# Fitting a helical minibinder to a PIN domain

A patch of nonpolar side chains bordered by charges poses a double problem: a binder must cover the greasy center while accommodating the polar rim. Here the patch belongs to a PIN domain-containing protein from Chloroflexota, and the binder is a 67-residue helical miniprotein.

Target sequence: MAGGPVLQPPCYVLDTSSLIKLERSAGFRHMPEYPGKWLVVPSKVAKQLNSEGAPKATKKWLSNGKPAKFSVNSETVLYMKLRVQEKLLEDPDIQGIVIAHHRKGTYVVEEELATRVAQSLGIRTLKLEQFLEEIKPRLPGFG

Starting binder: QSPKDELEEEMDRIVRRMQRVLQKLQEENGLDEDTLERIVDLFIRVLEEIFDEEKERERRRKKKKKQ

Modelled complex:
Amino acid sequence: MAGGPVLQPPCYVLDTSSLIKLERSAGFRHMPEYPGKWLVVPSKVAKQLNSEGAPKATKKWLSNGKPAKFSVNSETVLYMKLRVQEKLLEDPDIQGIVIAHHRKGTYVVEEELATRVAQSLGIRTLKLEQFLEEIKPRLPGFG
Amino acid sequence: QSPKDELEEEMDRIVRRMQRVLQKLQEENGLDEDTLERIVDLFIRVLEEIFDEEKERERRRKKKKKQ
Repeated sequence: MAGGPVLQPPCYVLDTSSLIKLERSAGFRHMPEYPGKWLVVPSKVAKQLNSEGAPKATKKWLSNGKPAKFSVNSETVLYMKLRVQEKLLEDPDIQGIVIAHHRKGTYVVEEELATRVAQSLGIRTLKLEQFLEEIKPRLPGFG
Repeated sequence: QSPKDELEEEMDRIVRRMQRVLQKLQEENGLDEDTLERIVDLFIRVLEEIFDEEKERERRRKKKKKQ
């Protein structure tokens, strides 16, 4: 019997508030590896968390991987356009949108404006609760 | 083609040129990411000045047309 579908996860890109809420969830300690493959933390989100005194466990989890940066060659065009056009979006949100767009990932986001901008670009969005429900099978012991 | 579409195309052209400059700088000089980010921030300020001026000229044309 072929195994069940190997979950090839879409890339999930996390905004700052979603990452903070994830860290406080019961599922966080069941995440055995810092993502760089399927759970993506934009580098500007990581910098924001470090400067704002993020919880120690979150900082350690981030240090085990590399926060995602966008490529100069492929992601910079959208980034610069959004920085000019979307004056009300914060820079970490713009980076998250750009990474999600380029990687065809899902943007995990709570803030309404960032959600609307992401959706206008064709990006799939989830609130944190929907995200957690979707990733539960990948978190052994989470329940 | 609407004036809005022409502004978007102008931005696309300038941003693509800026991206090519960044790509060349990274490939030829091996600049670190922090330096590249600072250059991108400078490019964004240039873009803002260019497109704030375009918006001001558009407002003046609209006022002139109403008169």

All structures and binding outcomes here come from computation, not measurement.

The site centers on a target helix displaying V77, Y79, M80 and V84, flanked by positively charged K81, R83 and K87. The binder lays two helices across it. Each round tests substitutions against the incumbent, the best design so far.

## Round 1: V15I and F51Y

Binder V15 rests against target V77, M80 and K81, while binder F51 has no steady partner. The short version for V15I with F51Y: likely worse binding.

I15 keeps the same neighbors and Y51 reaches target V84, but binder E8 and M11 lose their hold on target Q85, and E8 also leaves target K81. Added bulk may displace the first helix.

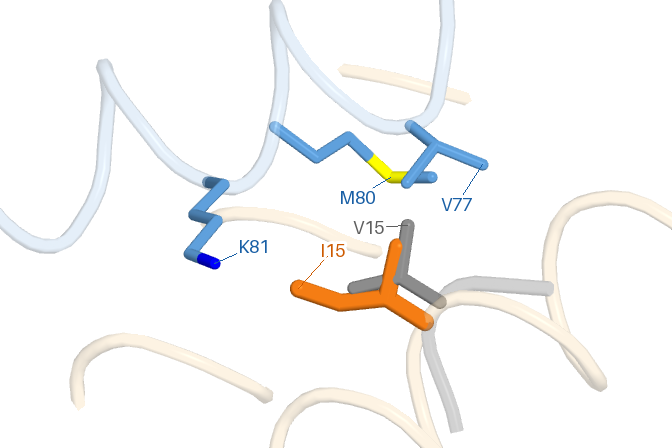
V15I beside target V77, M80 and K81, with the old side chain gray, the new one orange and target residues blue. Each close-up shows one of several predicted models, with close polar atoms joined by dashes; a bond that most other predictions lack is treated as absent in the text.

## Round 2: M11L and D41E

Binder M11 lies against target K81, V84 and Q85, and binder D41 forms a salt bridge with target R83. Taken together, M11L and D41E appear to favor predicted binding.

L11 preserves the packing. E41, one methylene longer than aspartate, keeps R83 and adds a salt bridge to target K44 and a hydrogen bond to target Y79, though it nears the like-charged target D91. This reach may offset polar contacts lost by binder E8 and Q19, but neither substitution is tested alone. Both enter the new incumbent.

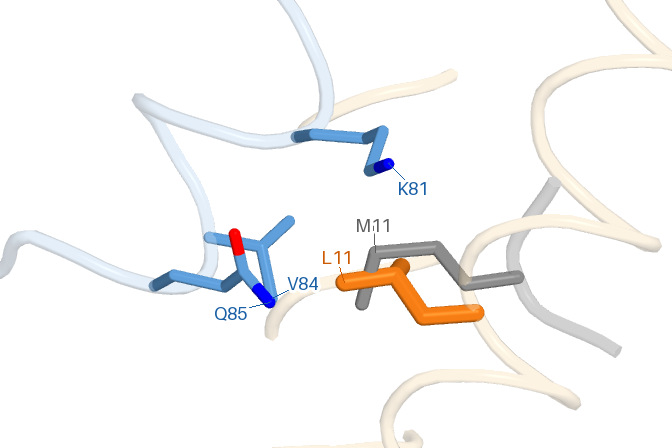
M11L beside target K81, V84 and Q85.

## Round 3: M18E and E48Q

Binder M18 touches target M80, and binder E48 pairs with target K87. Against the incumbent, the M18E/E48Q variant loses on predicted affinity.

Q48 trades the salt bridge for a hydrogen bond to the backbone of target R83 and contact with target V84. E18 finds no lasting partner, and binder L47 slips off M80. A carboxylate is probably poor cover for methionine.

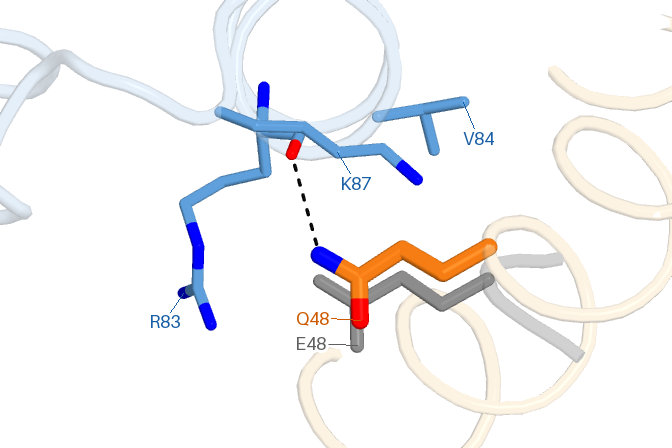
E48Q beside target R83, V84 and K87.

## Round 4: L11K and L36V

Binder L11 sits against target K81, V84 and Q85, and binder L36 lies near target V72. Once L11K and L36V are introduced, the modelled interaction weakens sharply.

No reliable complex emerges. Lysine may be repelled by target K81, and valine is shorter and less helix-friendly than leucine, so either could be responsible.

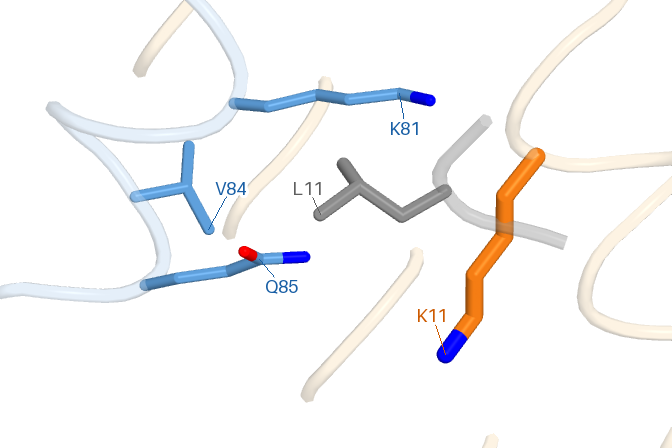
L11K beside target K81, V84 and Q85.

## Round 5: V15P and I44L

Binder V15 contacts target V77, M80 and K81, and binder I44 contacts target Y79, M80 and R83. The predicted outcome for V15P with I44L is a large loss of affinity.

P15 loses K81, L44 loses Y79, and binder V40 leaves M80. Proline cannot donate a backbone hydrogen bond and may distort the first helix, although leucine's different branching could also contribute.

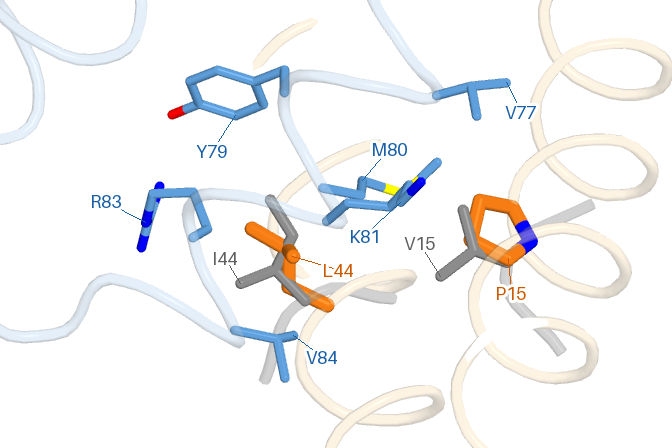
V15P and I44L beside target V77, Y79, M80, K81, R83 and V84.

## Round 6: D12A and E48L

Binder D12 and E48 form salt bridges with target K81 and K87, respectively. Introducing D12A and E48L is expected to lower binding greatly.

The binder has no dependable placement. Both carboxylates are gone from a positive rim, and the pair cannot show which matters more.

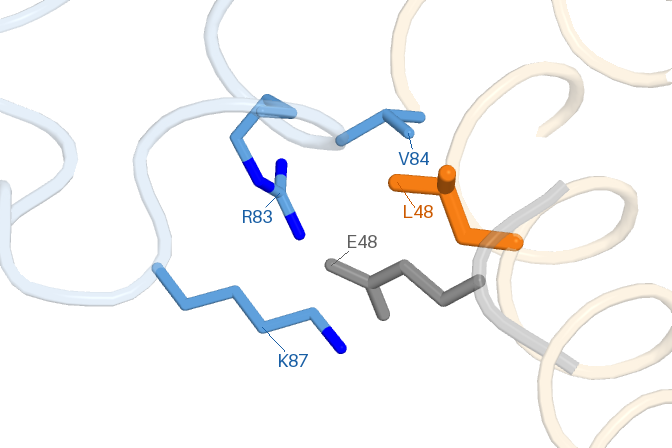
E48L beside target R83, V84 and K87.

## Round 7: E53A

Binder E53 makes no sustained contact with the target. The short version for E53A: likely no change in binding.

A53 also stays clear, as expected for a position outside the interface. Binder L11 loses touch with target K81 at no evident cost, and the incumbent stands.

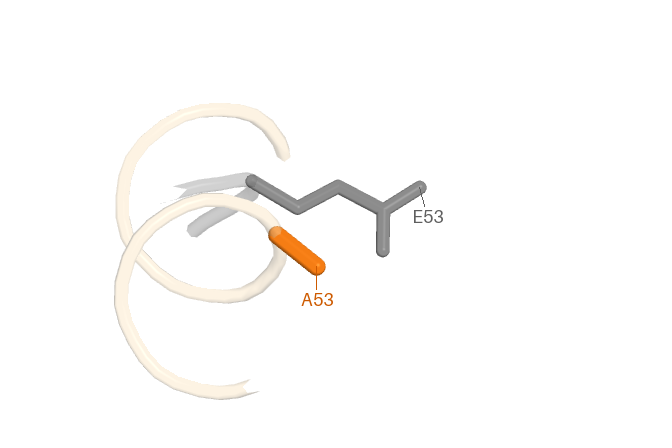
E53A, with no target residue close enough to draw.

## Round 8: V40G and L47I

Binder V40 covers target Y79 and M80, and binder L47 covers target M80 and V84. Taken together, V40G and L47I appear to disfavor predicted binding strongly.

The model cannot settle on a bound arrangement. Glycine removes a side chain and loosens helices, while isoleucine moves the branch toward the backbone. Both could uncover M80.

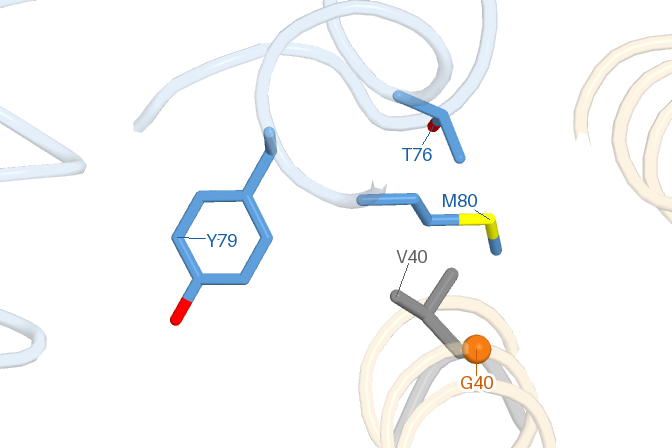
V40G beside target T76, Y79 and M80.

## Round 9: V15I and L47I

Binder V15 and L47 both touch target M80, one from each helix. Against the incumbent, the V15I/L47I variant loses on computed affinity.

I15 retains valine's contacts, but I47 keeps only target V84. Binder M18 also leaves M80, and binder L11 leaves target K81. The center seems sensitive to shape even when the chemistry stays nonpolar.

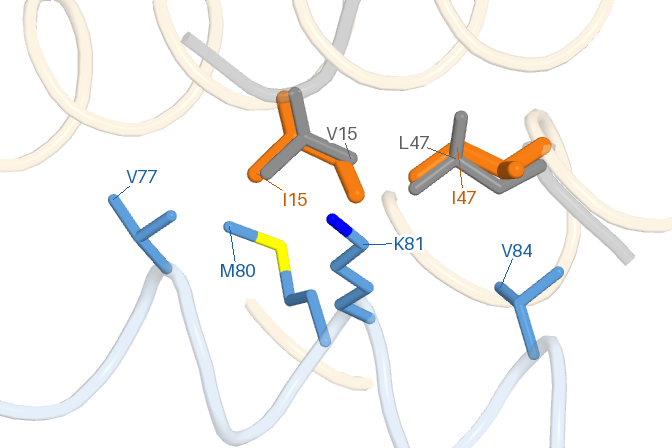
V15I and L47I beside target V77, M80, K81 and V84.

## Round 10: L47Y

Binder L47 spans target M80 and V84. Once L47Y is introduced, the predicted interaction weakens greatly.

Y47 holds only V84, and binder L11 loses target K81, V84 and Q85. The ring probably crowds the first helix away. Like isoleucine, tyrosine fails to reproduce leucine's fit against M80.

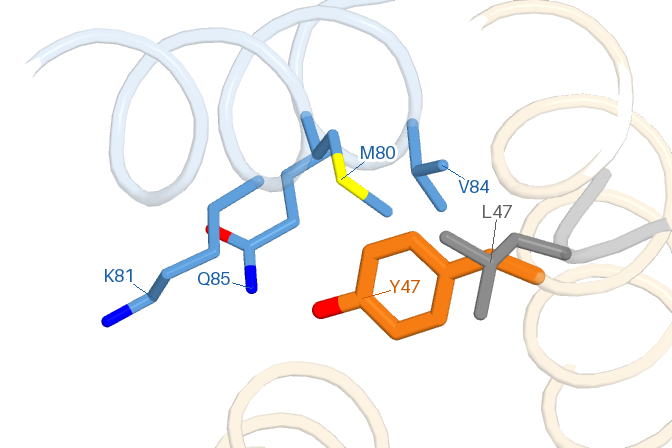
L47Y beside target M80, K81, V84 and Q85.

## Round 11: F51M

In the incumbent, binder F51 leans on target V84. The predicted outcome for F51M is essentially unchanged affinity.

M51 keeps that contact, suggesting that a flexible nonpolar chain can replace the ring. A few contacts elsewhere fade, including binder E41's hydrogen bond to target Y79. The incumbent keeps F51.

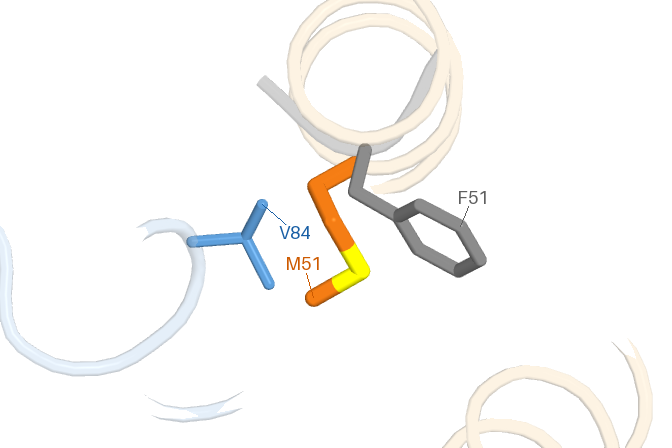
F51M beside target V84.

## Round 12: F43Y

Binder F43 presses against target M80. Introducing F43Y is expected to leave binding about the same.

Y43 still meets M80, so the hydroxyl seems tolerated. Binder F51 leaves target V84 and binder E48 leaves target K87 without apparent penalty. The incumbent keeps F43.

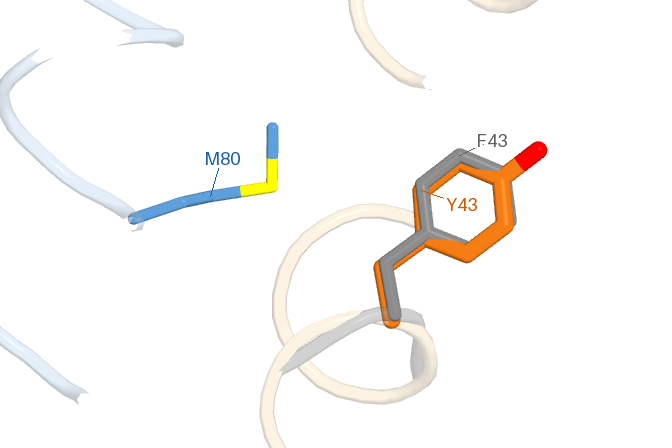
F43Y beside target M80.

## Round 13: D12T and E37N

Binder D12 pairs with target K81, while binder E37 has no regular partner in the incumbent. The short version for D12T with E37N: likely much worse binding.

No trustworthy complex forms in the model. Losing the D12 salt bridge is the more direct explanation, though E37N also removes negative charge.

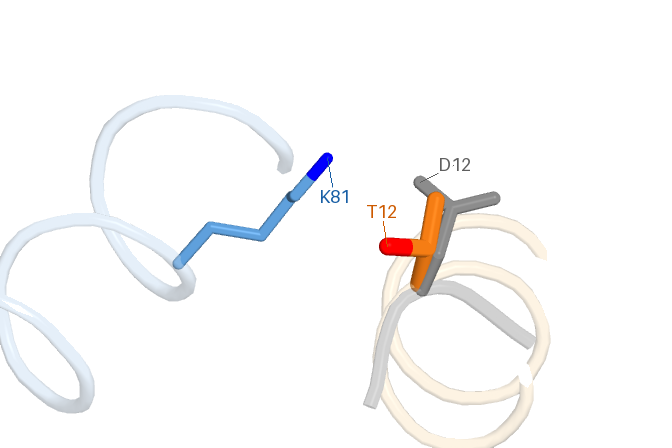
D12T beside target K81, with the variant laid onto the earlier design's pose.

## Round 14: L11V and D12Y

Binder L11 touches target K81, V84 and Q85, and binder D12 balances the charge of K81. Taken together, L11V and D12Y appear to disfavor predicted binding strongly.

The binder's position is again unresolved. Valine shortens the packing group, and tyrosine removes the charge. Every D12 replacement has fared badly, although always alongside another substitution.

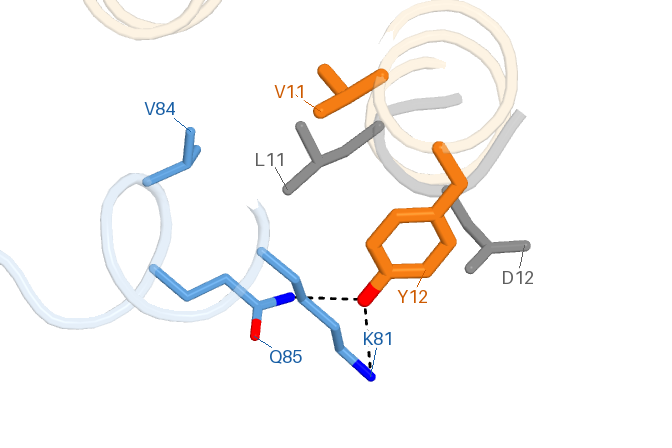
L11V and D12Y beside target K81, V84 and Q85.

## Round 15: E41M

Binder E41 bridges target K44 and R83 and hydrogen-bonds to target Y79. Against the incumbent, the E41M variant loses on predicted affinity.

M41 only grazes target Y79, R83 and D91, and binder V40 loses Y79. Methionine has length but no charge, so the carboxylate seems worth more than any relief from D91's repulsion.

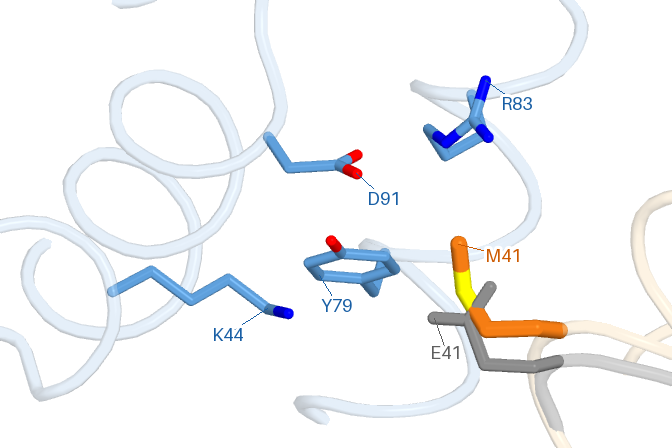
E41M beside target K44, Y79, R83 and D91.

## Round 16: E48N

Binder E48 forms a salt bridge with target K87. Once E48N is introduced, the modelled interaction strengthens.

N48 merely brushes target R83, V84 and K87, and binder F51 leaves V84. These contacts do not explain the gain. Binder D52 still pairs with K87, which may make E48 dispensable and suggests that the partner substitutions mattered in rounds 3 and 6. This variant becomes the incumbent.

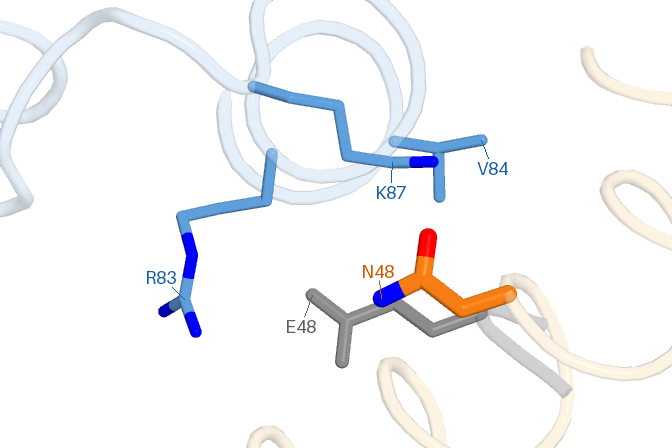
E48N beside target R83, V84 and K87.

## Round 17: L36P

Binder L36 now makes only glancing contact with target F70 and V72. The predicted outcome for L36P is a large loss of affinity.

No credible bound structure results. With so little contact to lose, proline probably acts by disrupting the second helix.

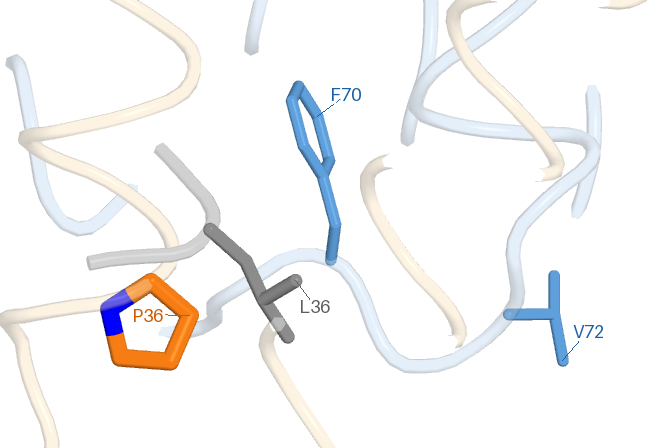
L36P beside target F70 and V72.

## The resulting design

The best design carries M11L, D41E and E48N. Its predicted binding is far better than the starting binder's, and its interface is modelled with confidence.

Final binder: QSPKDELEEELDRIVRRMQRVLQKLQEENGLDEDTLERIVELFIRVLNEIFDEEKERERRRKKKKKQ

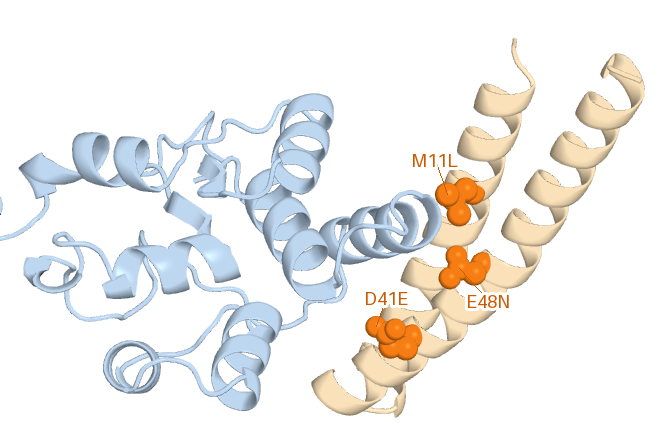
The final complex, with the target pale blue, the binder pale orange and side chains that differ from the start as orange spheres.

## What this target asks of a binder

The predictions favor closely fitted nonpolar side chains over target V77, Y79, M80 and V84, supplied by binder L11, V15, M18, V40, F43, I44 and L47. Leucine fits best among the residues tried at 47, whereas 43 tolerates tyrosine and 51 tolerates methionine.

At the rim, they favor carboxylates facing the target's positive charges: binder D12 for target K81, E41 for R83 and, in the final model, E37 for K44 and D52 for K87. Binder position 48 does better with a short neutral amide than with glutamate.

They discourage proline within either helix, tyrosine at 47 and loss of charge at 41. Paired substitutions also warn, less conclusively, against replacing D12, placing charge at 11 or 18, enlarging V15 or stripping the side chain from 40.